# Reading a nanobody's interface with an ANR family regulator

The starting design is a nanobody of 121 residues whose three binding loops, CDR1, CDR2 and CDR3, rest against the helices of an ANR family transcriptional regulator from Enterobacterales. All structures and outcomes here come from computer prediction rather than measurement, and real binding may differ.

Target sequence: MNMLNRYSRNGQILRYQRAASLAIRFEINEQWIEANETWNYAARIAPQSRWQMFSRERAQKCKHRYKR

Starting nanobody: QVQLVESGGGLVQAGGSLRLSCAASGFTFEIYFTYWYRQAPGKEREWVAAISSRGGRTRYADSVKGRFTISRDNAKNTVYLQMNSLKPEDTAVYYCNVLAFSDESGVENYWGQGTQVTVSA

Here is the predicted structure of the unmutated complex.
């Protein structure tokens, strides 16, 4: 497997998966502001439109859970 | 490497004010959150305030709401904690903490050395 090709394509998928995993950890910990912002970041870097849409939906749900 | 340096602590009378600074260097991460924690003698470290670097959104512990304000100066890469109406119970070492996402290593957690705040009656 060519490392450069793997990094360019698998790198995009891995970056999204790590961002989404972080957002989920923030949700579990009820850190809703952080979850919202991390889901928005995930949506920006999502490699597919369905992942982008999912991430935006999650971000919006986290935004409704904000407490000050 | 990320380095965090707190400053601005000191001795102040009850009712007074202090402004803490957390100067950060070496940030290359796209997303991070900055927190202030404090630890009084003989007690566990407790969360005080949070700010996001992108949205500037803030959260506060109930014990400091209305008295403390966290803010960020992006040009100086510095986070501040403005502490007003200080009480003896606010006496603690105050720590800056950064939680950041790294594309390569995942979640990274950085702590400063702390700055002492002492509030006399």
């Amino acid at each position: 497997m060519n490392m450069l090709n793997r990094y360019s394509r698998n790198g995009q998928i891995l970056r999204y998966q790590r961002a989404a995993s972080l957002a989920i950890r923030f949700e579990i910990n009820e850190q809703w502001i952080e979850a919202n912002e991390t889901w928005n970041y995930a949506a920006r870097i999502a490699p597919q439109s369905r992942w982008q849409m999912f991430s935006r939906e999650r971000a919006q749900k986290c935004k409704h859970r904000y407490k000050r | 490497q990320v380095q965090l340096v707190e400053s601005g602590g000191g001795l102040v009378q009850a009712g007074g004010s202090l402004r803490l600074s957390c100067a950060a260097s070496g940030f290359t991460f796209e997303i991070y959150f900055t927190y202030w924690y404090r630890q009084a003698p003989g007690k566990e470290r407790e969360w005080v305030a949070a700010i996001s670097s992108r949205g500037g959104r803030t959260r506060y512990a109930d014990s400091v709401k209305g008295r403390f304000t966290i803010s960020r100066d992006n040009a100086k890469n510095t986070v501040y904690l403005q502490m007003n109406s200080l009480k003896p119970e606010d006496t603690a070492v105050y720590y800056c903490n950064v939680l950041a996402f790294s594309d390569e290593s995942g979640v990274e957690n950085y702590w400063g050395q702390g700055t002492q705040v002492t509030v006399s009656a």

Residues are numbered sequentially along each chain, not by an antibody scheme. In CDR1, the binder's Phe33 lies against the target's Phe26, Glu34 and Glu37, while its Tyr35 hydrogen-bonds to Gln31 and Glu34. In CDR2, Ser52 hydrogen-bonds to the target's Glu37, and Arg59 forms a salt bridge with Glu34. CDR3 covers the target's Arg15, Arg18, Leu22 and Phe26.

Each variant is made from and compared with the best design so far, called the parent.

## F101Y, S105V and V107T

After these three CDR3 substitutions, how well does the nanobody bind? Probably about as well as before, so the parent stays.

Phe101 touches the target's Arg18, Ala19, Leu22 and Tyr41, whereas Tyr101 keeps only Leu22. Val105 loses serine's faint contact with Arg18, and Thr107 only grazes Leu22 and Phe26. Elsewhere, the binder's Glu30 gains a salt bridge to Arg15 and a hydrogen bond to Tyr41. Gains and losses may cancel.

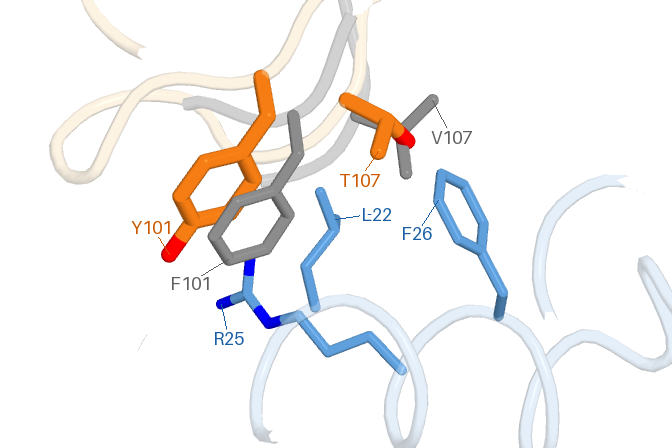
F101Y and V107T near the target's Leu22, Arg25 and Phe26, with the old binder laid onto the new pose; old side chains are gray, new ones orange and target residues blue. Throughout, dashed lines are the polar contacts of just the one model drawn; the text goes by what most predictions agree on, which may be fewer bonds.

## F33P

Is F33P good or bad for binding? Very bad, the prediction says, and it is dropped.

The CDR1 phenylalanine spans the target's Phe26, Glu34 and Glu37, but with proline no reliable pose emerges. Proline removes the broad aromatic surface and constrains the backbone, and either could be responsible.

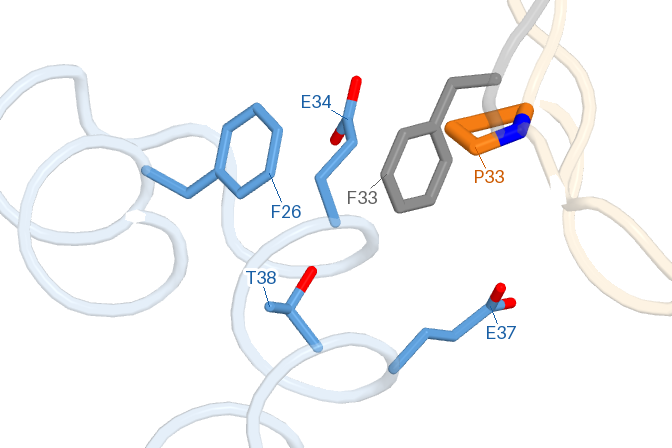
F33P laid onto the earlier pose, beside the target's Phe26, Glu34, Glu37 and Thr38.

## E30F

With E30F in CDR1, would you expect a stronger or weaker binder? Neither; predicted binding is comparable, and Glu30 stays.

The glutamate rests on the target's Tyr41. Phenylalanine might seem a natural partner for that ring, but the nanobody adopts a different pose, in which Phe30 merely brushes Gln17. A similar outcome can hide a different interface.

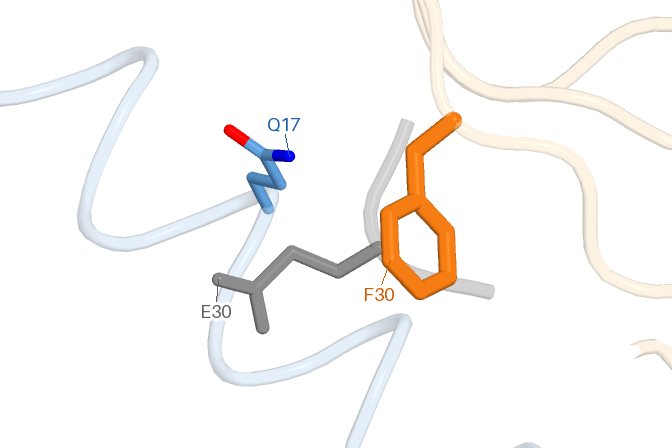
E30F near the target's Gln17, with the old binder laid onto the new pose.

## V107T

What is V107T alone likely to do to binding? Likely enhance it greatly, and this variant becomes the parent.

Both valine and threonine sit against the target's Leu22, so the contacts do not explain the gain. Threonine swaps a methyl for a hydroxyl, which may suit a partly exposed spot in CDR3. Its benefit was not apparent alongside F101Y and S105V.

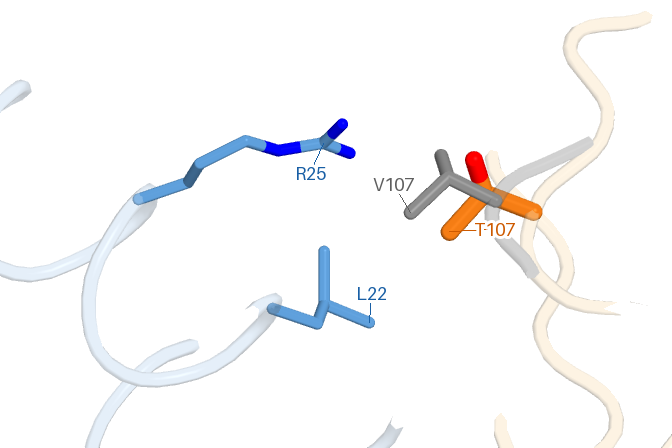
V107T beside the target's Leu22 and Arg25.

## R59E

How well does the nanobody bind once CDR2 carries R59E? Probably less well, so the substitution is discarded.

Arg59 lies on the target's Ile33 and pairs with Glu34. Glutamate keeps Ile33 and touches Arg68, but loses the salt bridge. Placing a negative charge near Glu34 is a plausible cost.

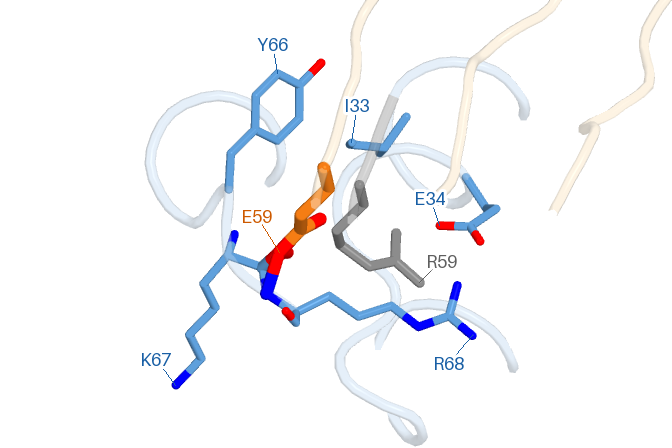
R59E with the target's Ile33, Glu34, Tyr66, Lys67 and Arg68.

## F29G, R59M and F101W

Are these substitutions, one in each loop, good or bad for binding? Very good, by prediction, and all three enter the parent.

Position 29 has no lasting target contact before or after. Met59 gives up the salt bridge but lays its uncharged chain against Ile33 and Glu34. Trp101 rests on Arg18 alone, shedding phenylalanine's other contacts.

The pose also shifts. The binder's Glu30 gains a salt bridge to Arg15 and a hydrogen bond to Tyr41, and its Tyr32 meets Leu22. Meanwhile Ile31 leaves the target's Thr38 and Tyr41, and Arg57 stops leaning on Tyr66. No single substitution can take the credit, though the salt bridge at position 59 appears dispensable here.

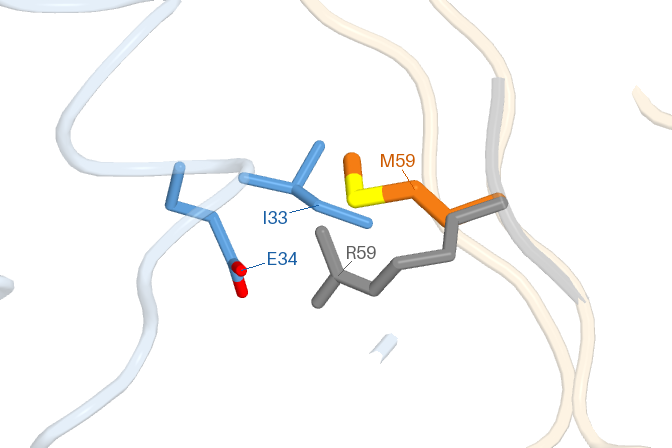
R59M beside the target's Ile33 and Glu34, with the old binder laid onto the new pose.

## F33L

Would F33L make a stronger or weaker binder? Much weaker in the model, so Phe33 remains.

Leucine is hydrophobic too, yet the contacts with the target's Phe26, Glu34 and Glu37 disappear. The nanobody docks differently, with Leu33 against Ile28. Taken with the proline result, this suggests that the site needs a broad, flat ring.

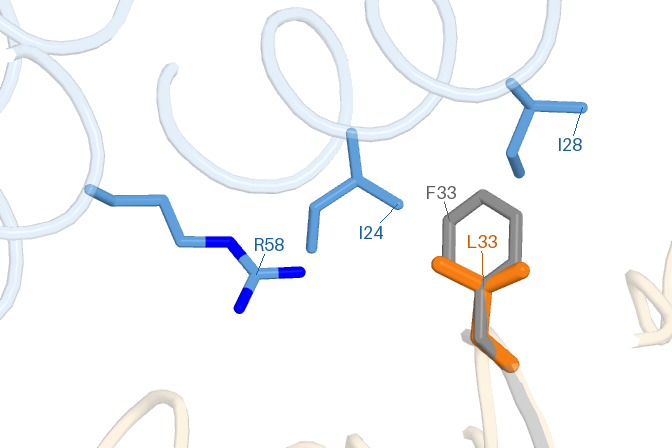
F33L with the target's Ile24, Ile28 and Arg58, the old binder laid onto the new pose.

## S52R

What is S52R likely to do to binding? Likely diminish it severely, and the parent is kept.

Ser52 in CDR2 nestles against the target's Glu37 and hydrogen-bonds to it. Arginine offers a complementary charge, but the variant finds no dependable pose. There may be too little room for so long a side chain.

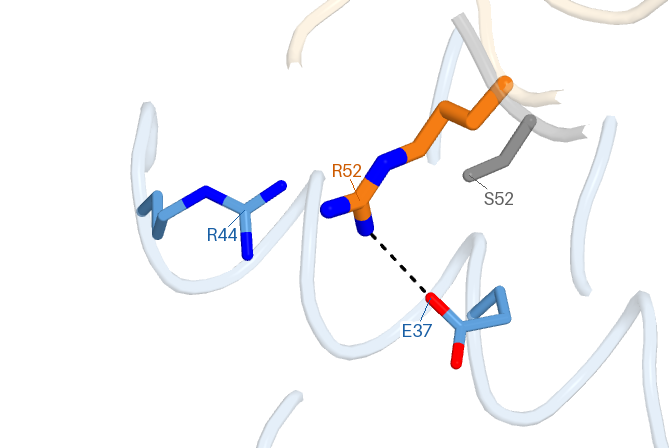
S52R near the target's Glu37 and Arg44.

## T107S

After T107S, how well does the nanobody bind? Probably about as well as its parent, which keeps threonine.

Serine gives up the contact with the target's Leu22 and shows a backbone hydrogen bond to Arg25. Since threonine outperforms valine and serine matches threonine, a small polar side chain may matter more here than hydrophobic contact.

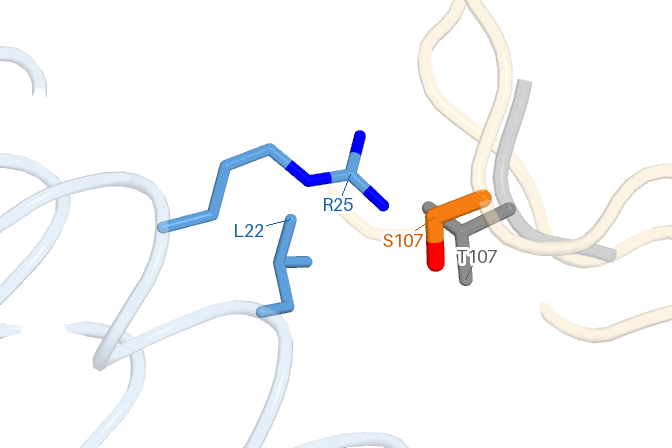
T107S beside the target's Leu22 and Arg25.

## Y35S

Good or bad for binding: Y35S? The prediction is very bad, and Tyr35 is retained.

This CDR1 tyrosine hydrogen-bonds to the target's Glu34, and without it the model cannot place the nanobody with confidence. Serine also has a hydroxyl, but presumably cannot reach as far or fill the space left by the ring.

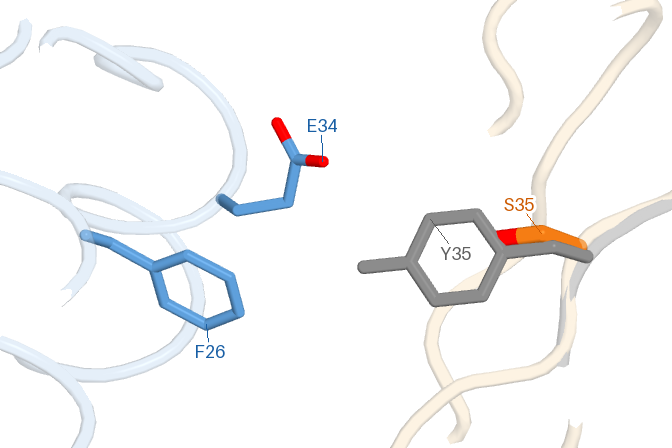
Y35S laid onto the earlier pose, near the target's Phe26 and Glu34.

## Y32Q

If Y32Q is made, is the result stronger or weaker? It is predicted to be far weaker and is set aside.

Tyr32 in CDR1 covers the target's Leu22, whereas glutamine holds no consistent contact. The binder's Glu30 also loses its links to Arg15 and Tyr41. New contacts from Arg54 to the target's Arg44, and from Arg57 to Tyr66, do not compensate. The ring may both shield Leu22 and position its own loop.

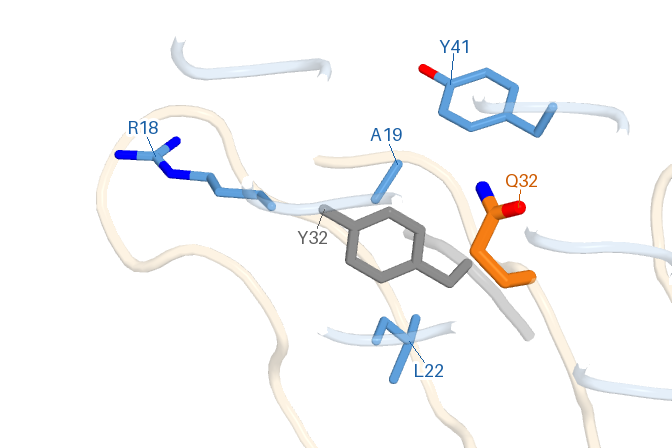
Y32Q with the target's Arg18, Ala19, Leu22 and Tyr41.

## Y32W, R57W and L99V

What are these three substitutions likely to do to binding? Likely reduce it sharply, so none is carried forward.

In the parent, Tyr32 touches the target's Leu22, Arg57 forms a salt bridge with Glu37 and a hydrogen bond to Tyr66, and Leu99 meets Leu22 and Phe26. The variant has no convincing pose. Added bulk, a lost charge or valine's shorter reach could each contribute, and their effects cannot be separated.

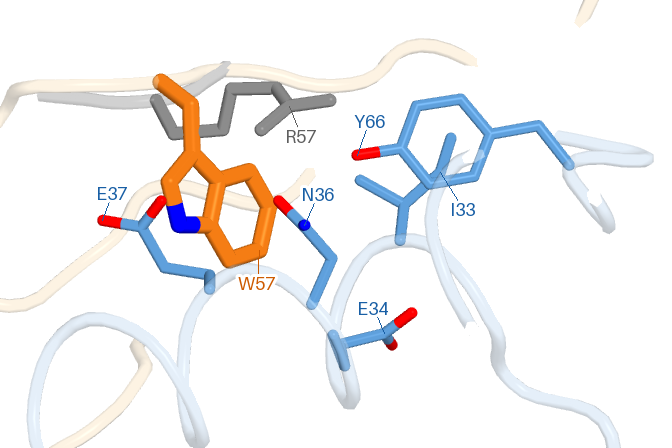
R57W laid onto the earlier pose, with the target's Ile33, Glu34, Asn36, Glu37 and Tyr66.

## R54H

How well does the nanobody bind with R54H in CDR2? Probably better than before, and this becomes the parent.

Arg54 lies on the target's Tyr41, but brings its positive charge close to Arg15. Histidine keeps the Tyr41 contact and is mostly uncharged at neutral pH. Relief of that repulsion is the likely benefit.

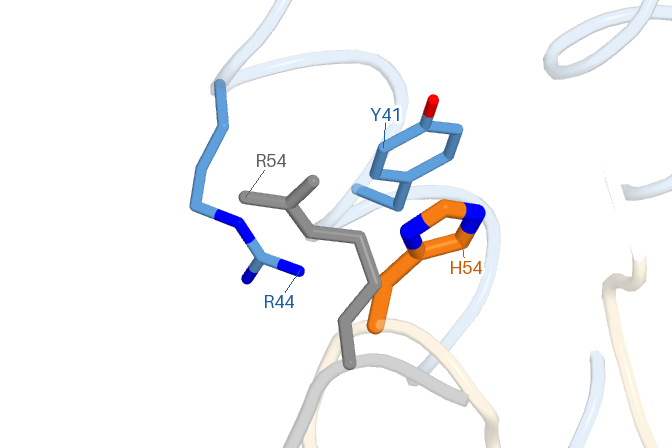
R54H beside the target's Tyr41 and Arg44.

## H54Y

Is H54Y good or bad for binding? Neither, according to the prediction, so His54 stays.

Tyrosine keeps the target's Tyr41, reaches Glu37 and Thr38, and hydrogen-bonds to Thr38, while the binder's Thr107 loses touch with Leu22. More contacts need not mean a better design. Both rings avoid arginine's charge, which may be what counts.

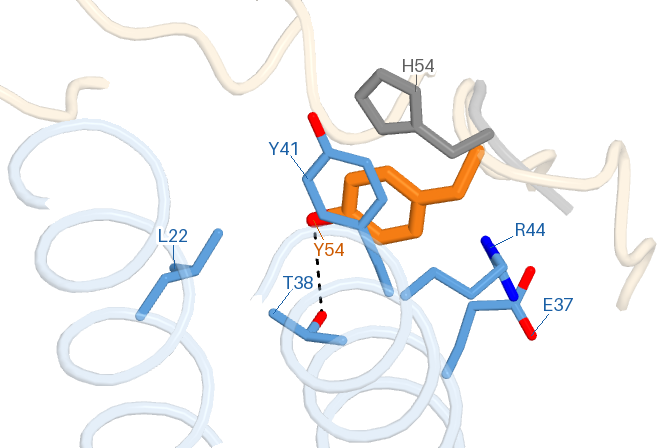
H54Y with the target's Leu22, Glu37, Thr38, Tyr41 and Arg44.

## S52G

Would you call the S52G variant stronger or weaker? Neither; its modelled binding is comparable, and serine is kept.

Glycine loses the hydrogen bond to the target's Glu37 and hardly touches it. The binder's His54 gains backbone hydrogen bonds with Glu37 and Arg44, and Arg57 trades packing against Glu37 for Ile33. Serine's hydroxyl seems replaceable when the residue stays small.

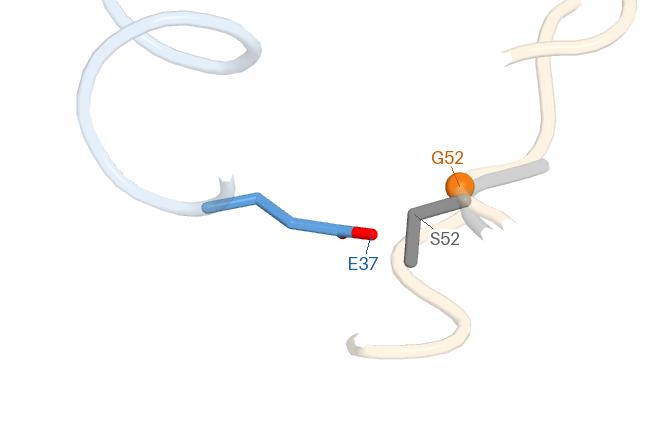
S52G next to the target's Glu37.

## F33L with His54 in place

What is F33L likely to do in the current parent? Likely weaken binding greatly, and it is not kept.

Once more the nanobody changes pose, and Leu33 meets the target's Ile28 instead of Phe26, Glu34 and Glu37. Histidine at position 54 does not appear to lessen the dependence on Phe33.

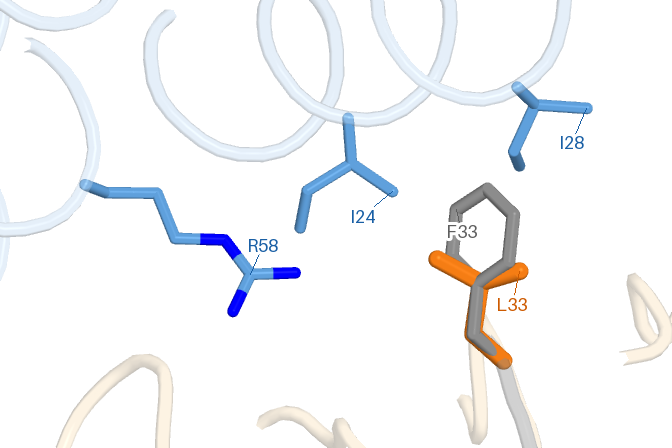
F33L near the target's Ile24, Ile28 and Arg58, with the old binder laid onto the new pose.

## S52K

After S52K, how well does the nanobody bind? Probably far less well, so the parent stands.

In place of serine's hydrogen bond, lysine forms a salt bridge with the target's Glu37 and bonds to its backbone, but also approaches the positive Arg44. The binder's Phe33 and Gly55 both lose their contacts with Glu37. As with arginine, a long, positive side chain seems to cost more than it brings.

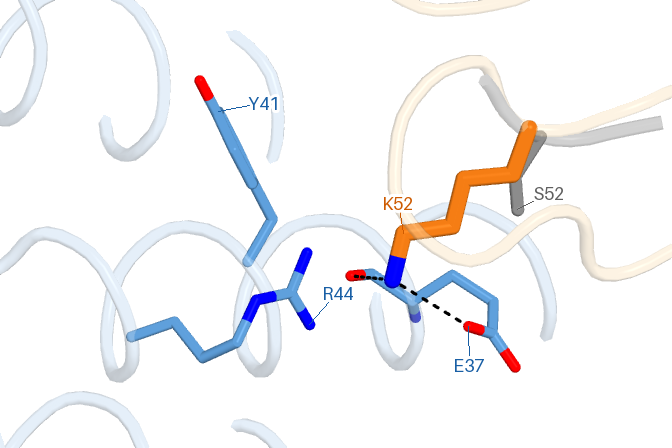
S52K with the target's Glu37, Tyr41 and Arg44.

## The resulting design

The best design overall carries F29G, R54H, R59M, F101W and V107T. It has a confidently modelled interface and is predicted to bind far better than the starting nanobody.

Final sequence: QVQLVESGGGLVQAGGSLRLSCAASGFTGEIYFTYWYRQAPGKEREWVAAISSHGGRTMYADSVKGRFTISRDNAKNTVYLQMNSLKPEDTAVYYCNVLAWSDESGTENYWGQGTQVTVSA

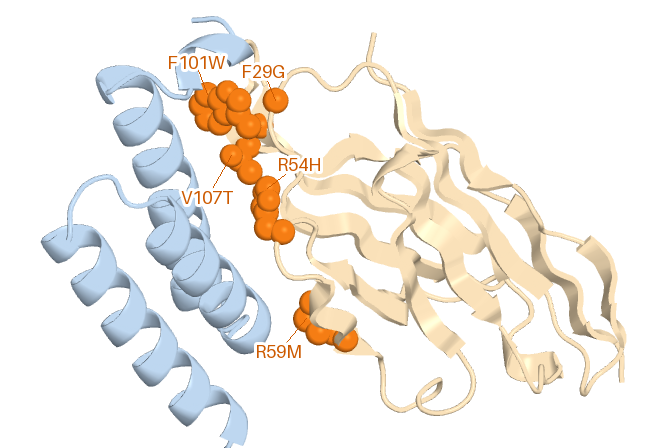
The whole final complex, with the target pale blue, the binder pale orange and side chains that differ from the start as orange spheres.

## What this target wants from a binder

The predictions favor an aromatic core in CDR1: Tyr32 over the target's Leu22, Phe33 across Phe26, Glu34 and Glu37, and Tyr35 reaching Glu34. Smaller replacements at these positions all fare much worse.

In CDR2, they favor a small residue at position 52, serine or glycine, and an uncharged ring at 54 against the target's Tyr41. In CDR3, they favor a small hydroxyl-bearing residue at 107. Met59 on the target's Ile33 and Glu34, Trp101 on Arg18, and Gly29 are supported only as a group. The binder's Glu30, Arg57 and Leu99 complete the interface, though none is shown to be essential by itself.

The predictions argue against glutamate at binder position 59, near the target's Glu34, and arginine at 54, near the target's own arginines. They also disfavor long, positive side chains at 52, where even a new salt bridge does not appear to make up for disturbing the neighboring contacts.